Substitutions in a minibinder against bacterial coproporphyrinogen oxidase

Target sequence, coproporphyrinogen oxidase: MAATIDTQAVKAYLLDLQDRITSATGAVDGKSFATDSWEKPKDSKLQGSGRTCILENGNVLEKGGVGFSHVSGNQLPPAATQNRPEIAGRTFEAMGVSLVFHPRNPKAPTTHMNVRCFIAQAHRVFKALTEGNILVL

Starting design, a 64-residue minibinder: MEFSIDVINDDDDDDDGSSTAIVRLIDDDGNELLLIKIRVNSIEEVGAMAKEFLEFYLDFLEEV

Backbone model:
């Protein structure tokens, strides 16, 4: 198996990054984020889990959200393959931290930030094909 | 305004342990003000860029 990334280490780092973002933002605002961990239902089309942090009615932010997610699916989204078209058909695993901040001051912009890690799992697709003696297309 | 960093990993082109990161800055009209492709050796390098952007934004919020 040619594993080139430690997904558990990336997950741990991203959860820590989420904590750092919520702590720094909470210090600026004066209110703390509330945290909710979740898992998708078993019968959902996509499988995954995450942790959502929300700050509402803050002193600087009207609302802020900082989310962590870890999901898997059958095909990479176009944004992930725009500069790497050779991986477009692979199954994938994705983890990330996303945020949206809505400041109270109308002159300050609403801001989105994303740090996303996509892992194209060619070896998983290849293994399934070879186990069933399936021709690679 | 959107700042995003997407790190793409696969099995077949990272022999030196590096990954491709796509960094985008997009304005409210959907224009890509920045689109760059860089090699990164760890998620920590990506997080450092995100932290710098966040620090800039939070400093801006405190000043307005």
């Amino acid at each position: 198996m040619a594993a080139t990334i430690d997904t558990q280490a990336v997950k741990a780092y991203l959860l820590d990054l989420q904590d750092r973002i919520t702590s720094a933002t909470g210090a600026v605002d004066g209110k703390s984020f509330a945290t909710d961990s979740w898992e998708k239902p078993k019968d959902s089309k996509l499988q995954g889990s995450g942790r959502t942090c929300i700050l509402e009615n803050g002193n600087v932010l009207e609302k802020g959200g900082v989310g962590f997610s870890h999901v898997s699916g059958n095909q990479l989204p176009p944004a992930a393959t725009q500069n790497r078209p050779e991986i477009a058909g692979r199954t994938f695993e994705a983890m990330g931290v996303s945020l949206v901040f809505h400041p109270r001051n109308p002159k300050a912009p609403t801001t989105h930030m994303n740090v996303r890690c996509f892992i194209a799992q060619a070896h998983r697709v290849f293994k399934a094909l070879t186990e069933g003696n399936i021709l690679v297309l | 305004m959107e700042f995003s960093i997407d790190v793409i990993n696969d099995d077949d082109d990272d022999d030196d342990g590096s990954s491709t990161a796509i960094v985008r800055l997009i304005d409210d009209d959907g224009n890509e003000l920045l689109l760059i492709k860089i090699r990164v050796n760890s998620i920590e390098e990506v997080g450092a860029m995100a932290k710098e952007f966040l620090e800039f934004y939070l400093d801006f919020l405190e000043e307005v």

The site had two parts. The binder's first strand paired with the target's backbone from T110 to A120, while its helix lay against a largely nonpolar surface formed by the target's V10–V28 helix and nearby strand and loop residues. All structures and binding changes described here were predicted by a computational model, and none was observed experimentally.

(1) The first candidate carried D6K and L58F, and the predicted effect was a large reduction in binding. Lysine gave up the salt bridge to target R116, plausibly by setting like charges side by side. On the helix, F58 reached target F101 but left A24. The starting design remained the working design.

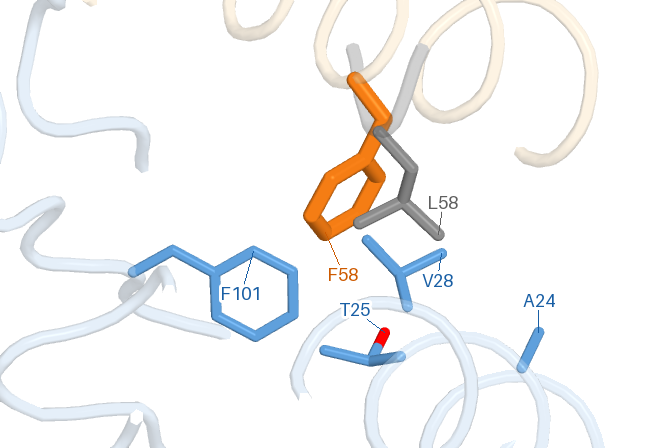
L58F beside target A24, T25, V28 and F101, with the old side chain gray, the new orange and target residues blue. Only one of the repeated predictions is pictured each time, with dashes for its possible hydrogen bonds; the discussion ignores those that don't recur across predictions.

(2) With D12E, L54N and L58F in place, predicted binding was far weaker than for the working design, and the binder could not be placed reliably. Binder L54 had rested against target I21, where a polar amide would probably fit poorly; D12 had made no lasting contact.

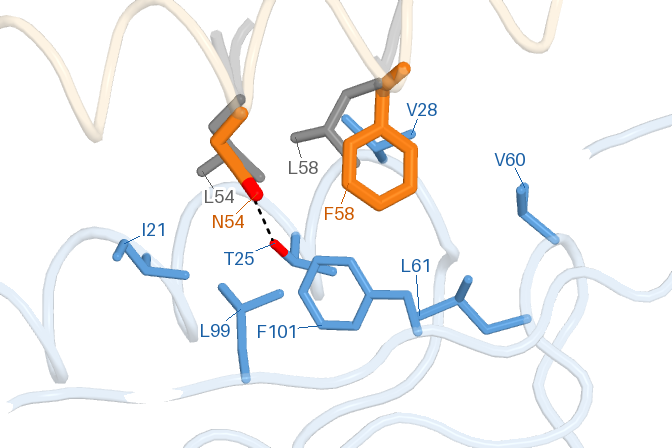
L54N and L58F near target I21, T25, V28 and F101.

(3) For M1R and I22E, modelled binding became much worse, again without a trustworthy pose. Binder M1 had paired with target T110 and H112 through its backbone, and I22 had no stable partner. These contacts did not explain the decline.

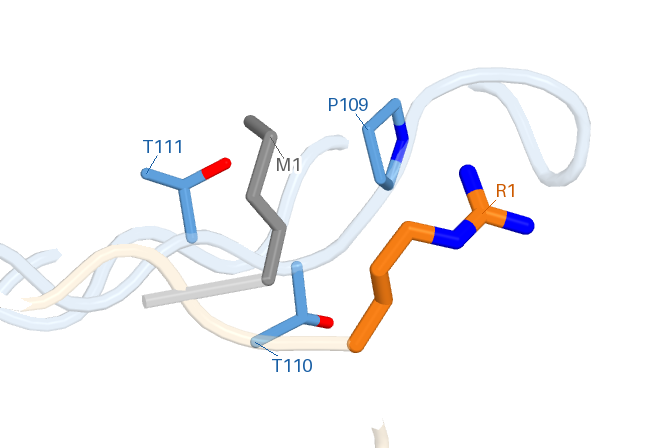
M1R, overlaid on the earlier pose, near target P109, T110 and T111.

(4) The K37R, L54G candidate had greatly diminished predicted binding. Position 37 was away from the interface with either residue. Glycine at 54 removed the contact with target I21, and binder I43 and A50 lost target L14 and M113, respectively. A missing hydrophobic side chain and a less stable helix were both plausible causes.

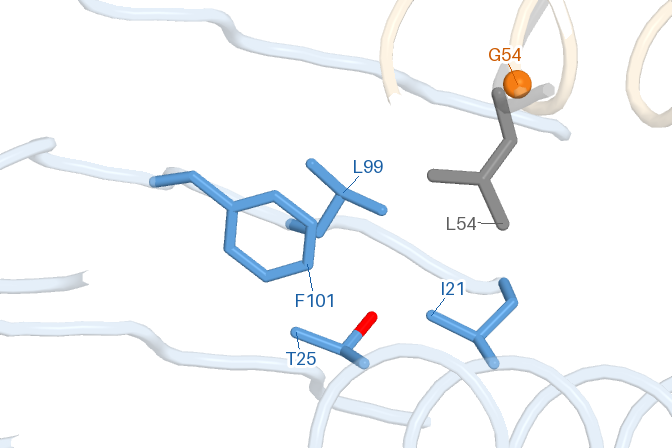
L54G near target I21, T25, L99 and F101.

(5) S4G and D10E were predicted to reduce binding sharply, and no dependable complex emerged. Binder S4 had only grazed target N114 and R116, as D10 had R84, R90 and A120. Glycine may have loosened the pairing strand, although its effect was not isolated.

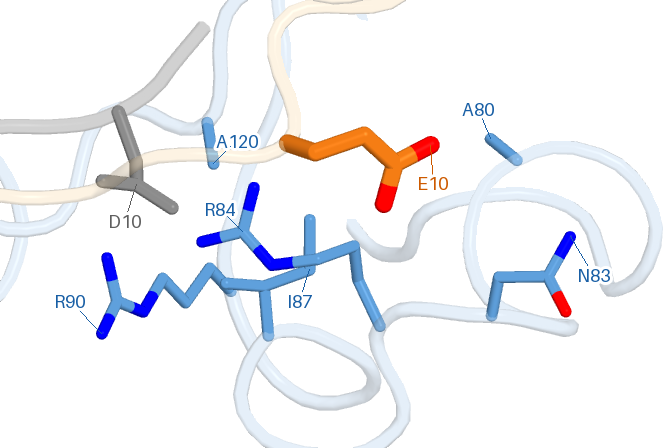
D10E, overlaid on the earlier pose, near target R84, R90 and A120.

(6) With D6N, N9P and E55D, predicted binding was about the same as for the working design. Binder N6 replaced the salt bridge to target R116 with a hydrogen bond. P9, lacking a backbone NH, touched target F118 but lost the hydrogen bonds to F118 and A120, while position 55 stayed clear of the target. None was retained.

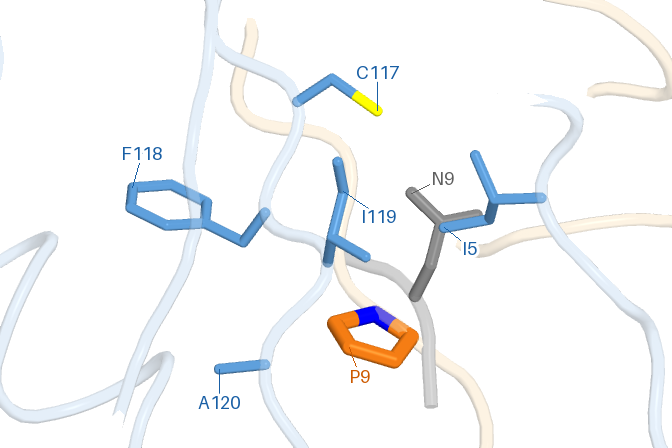
N9P near target I5, F118, I119 and A120.

(7) When D6N was combined with Y57W, computed binding became much worse. The pose shifted, leaving binder N6 only marginally in touch with target R116 and F118, and N9 lost its backbone pairing with F118. W57 kept the hydrogen bond to target T111 and reached P103, but lost the bond to the P109 backbone. Neither substitution could be singled out.

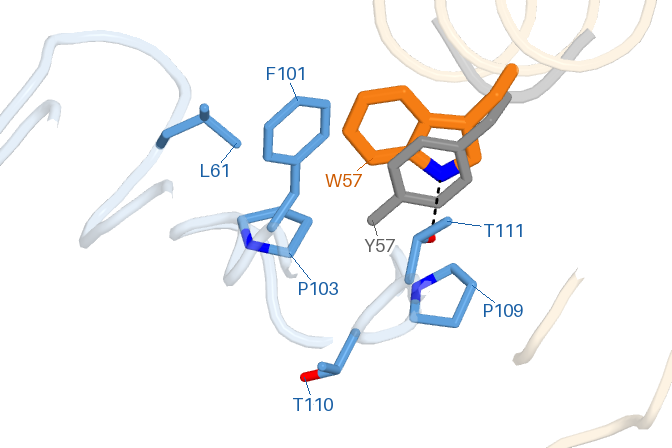
Y57W near target F101, P103, P109 and T111.

(8) In the F3G, F60Y candidate, predicted binding was severely diminished and the pose was uncertain. Binder F3 had covered target M113 while pairing with H112 and N114, and F60 had lain against A108 and P109. Glycine presumably sacrificed both nonpolar contact and strand rigidity.

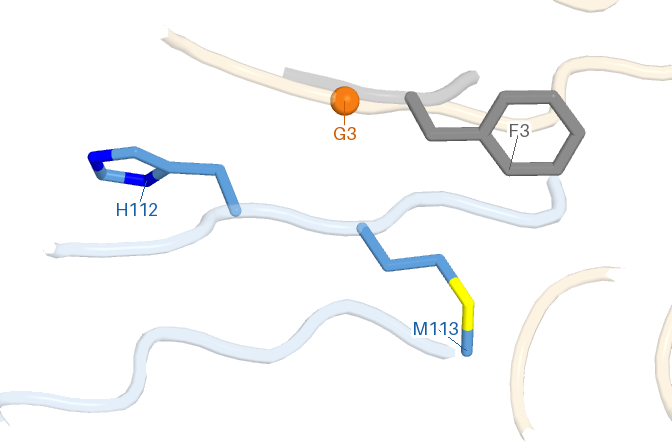
F3G, overlaid on the earlier pose, beside target H112 and M113.

(9) I22Y and L61Y brought a large predicted reduction in binding, with no reliable placement. Binder I22 had made no lasting contact, whereas L61 had fitted against target V60 and P103, a nonpolar patch that may not accommodate a larger, hydroxyl-bearing ring.

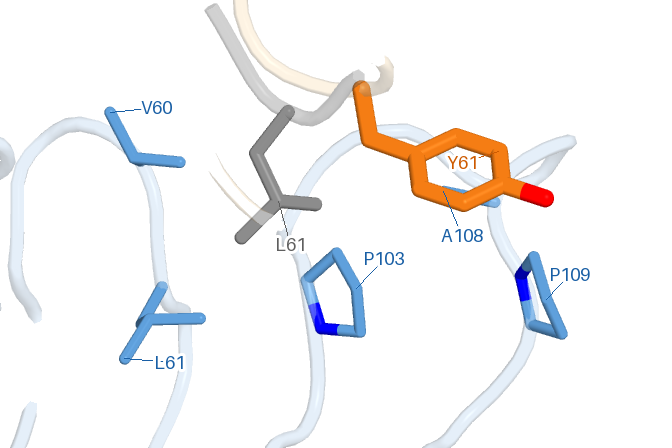
L61Y near target V60, P103 and A108.

(10) With I8F, N9V and L58V, modelled binding was weaker than for the working design. Binder F8 gained firmer contact with target F118. V9 kept the strand pairing but lost asparagine's additional hydrogen bond to the F118 backbone. The shorter V58 no longer reached target A24, T25 or V28, a likely cost.

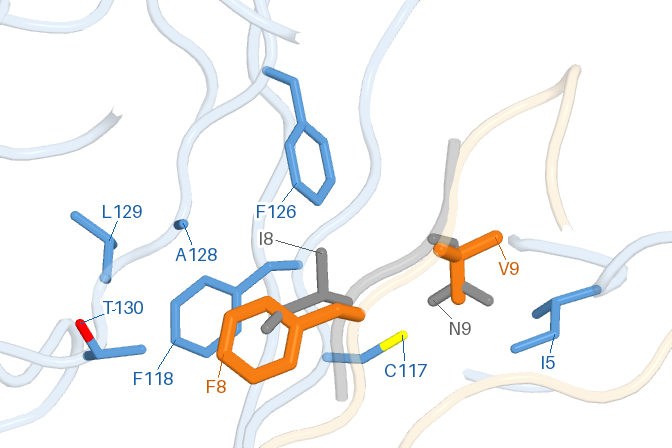
I8F and N9V near target I5, C117 and F118.

(11) For F3L and V64T, predicted binding became worse. Binder L3 preserved the strand pairing and the contact with target M113, though with a smaller side chain. T64 scarcely met target N105, which valine had touched and bonded through its backbone.

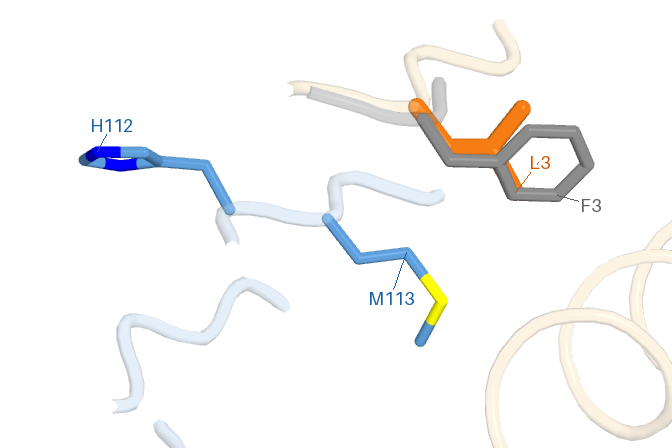
F3L beside target H112 and M113.

(12) The D11E, K51L candidate showed enhanced predicted binding. Binder E11 exchanged the hydrogen bond and contact with target H123 for contact with Q121. K51 had lacked a stable partner, whereas leucine settled against target L17 and R20, plausibly extending the nonpolar face while removing a positive charge near arginine. Both substitutions entered the working design.

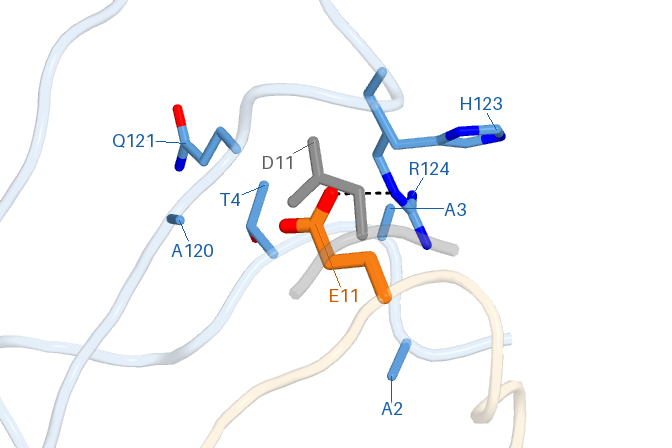
D11E near target A120, Q121 and H123.

(13) E2L, L61F and V64F were predicted to reduce binding. Binder L2 still touched target H112 but could not hydrogen-bond to N114. F61 added contact with target A108 as binder F60 lost it, and F64 touched target N105 without the earlier backbone bond. The added bulk apparently did not compensate.

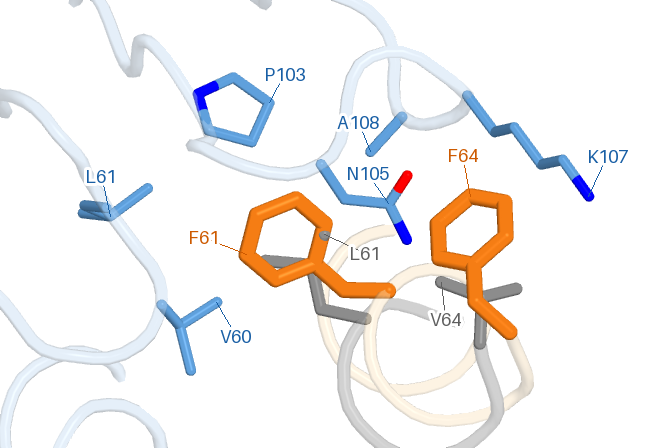
L61F and V64F near target V60, P103, N105 and A108.

(14) With V40I and Y57W in place, predicted binding was stronger than for the working design. Position 40 had no lasting target contact before or after. W57 lay against target F101, P103 and T111, retaining the hydrogen bond to T111 but not that to P109. Binder I5, V7 and I8 gained contacts with target V115, C117 and R84, respectively. The contrast with candidate 7 suggested that the effect of tryptophan depended on the accompanying residues. Both substitutions were carried forward.

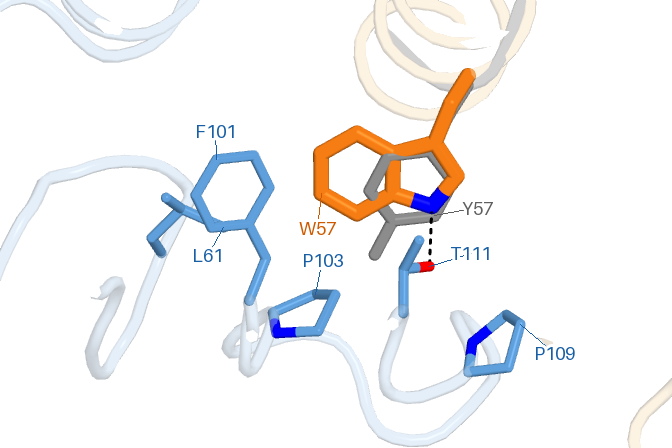
Y57W near target F101, P103, P109 and T111.

(15) When S4D, I22Y and E62Q were introduced, computed binding improved. Where serine had only brushed the target, D4 hydrogen-bonded to the side chain and backbone of target N114. Y22 reached target N83 and R84, which isoleucine had not, and Q62 kept the contact with V28. The new contacts offered a plausible explanation, and all three substitutions joined the working design.

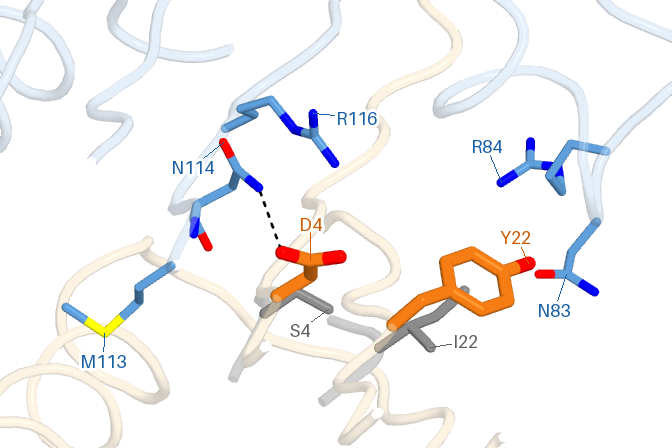
S4D and I22Y near target N83, R84, N114 and R116.

(16) In the Y22I, D28A candidate, predicted binding was diminished. Restoring isoleucine removed the contacts with target N83 and R84, and binder I8 also lost R84. Position 28 remained marginal, near target P109. This supported a role for tyrosine, without isolating it, and suggested that L61Y had been the liability in candidate 9.

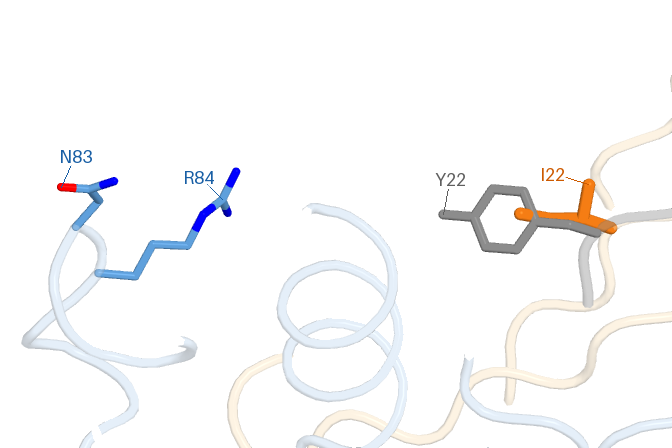
Y22I near target N83 and R84.

(17) D6S, I8K and S19K were predicted to reduce binding greatly. Binder S6 lost the salt bridge to target R116 and the contact with F118, K8 left target A80 and R84, and K19 lost serine's faint contact with target I5. Removing an acid and adding lysines probably suited this arginine-rich surface poorly.

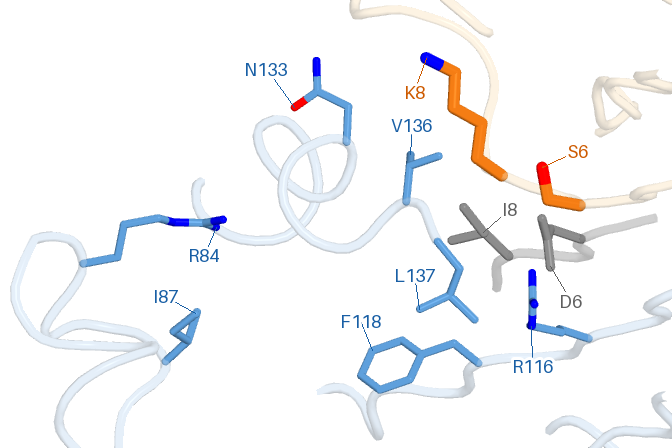
D6S and I8K near target R84, R116 and F118.

The best design overall was candidate 15, which carried S4D, D11E, I22Y, V40I, K51L, Y57W and E62Q. Its modelled interface was confident, and its predicted binding was far stronger than that of the starting design.

Final sequence: MEFDIDVINDEDDDDDGSSTAYVRLIDDDGNELLLIKIRINSIEEVGAMALEFLEFWLDFLQEV

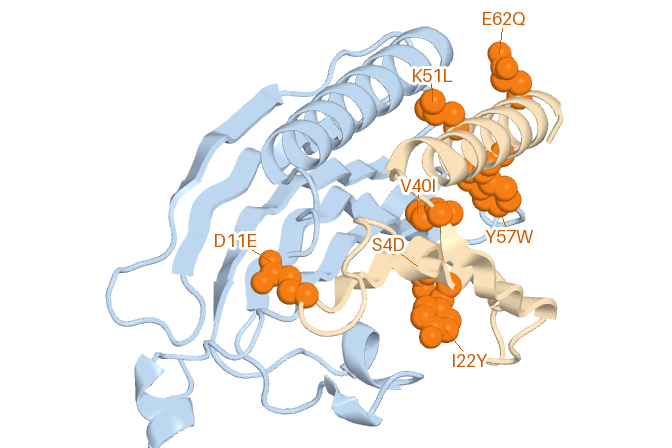
The final complex, with the target pale blue, the binder pale orange and side chains differing from the start as orange spheres.

Taken together, the predictions favored a binder strand paired along target T110–A120, with nonpolar side chains at binder positions 3, 5 and 7 against target M113, V115 and C117. Acidic residues suited the polar surroundings: binder D4 bonded to target N114, D6 formed a salt bridge with R116, D10 with R84 and R90, and D12 with R90. Binder I8 and Y22 added contact around target R84.

On the helix, the predictions favored leucines at binder positions 51, 54, 58 and 61, facing target L17, I21, A24–V28 and V60/P103, respectively, and an aromatic hydrogen-bond donor at 57 beside target T111. They disfavored glycine in the pairing strand, lysine at 6 or 8, glycine or asparagine at 54, valine or phenylalanine at 58, and aromatic rings at 61. Because substitutions were always made in combination, each of these preferences remained an inference.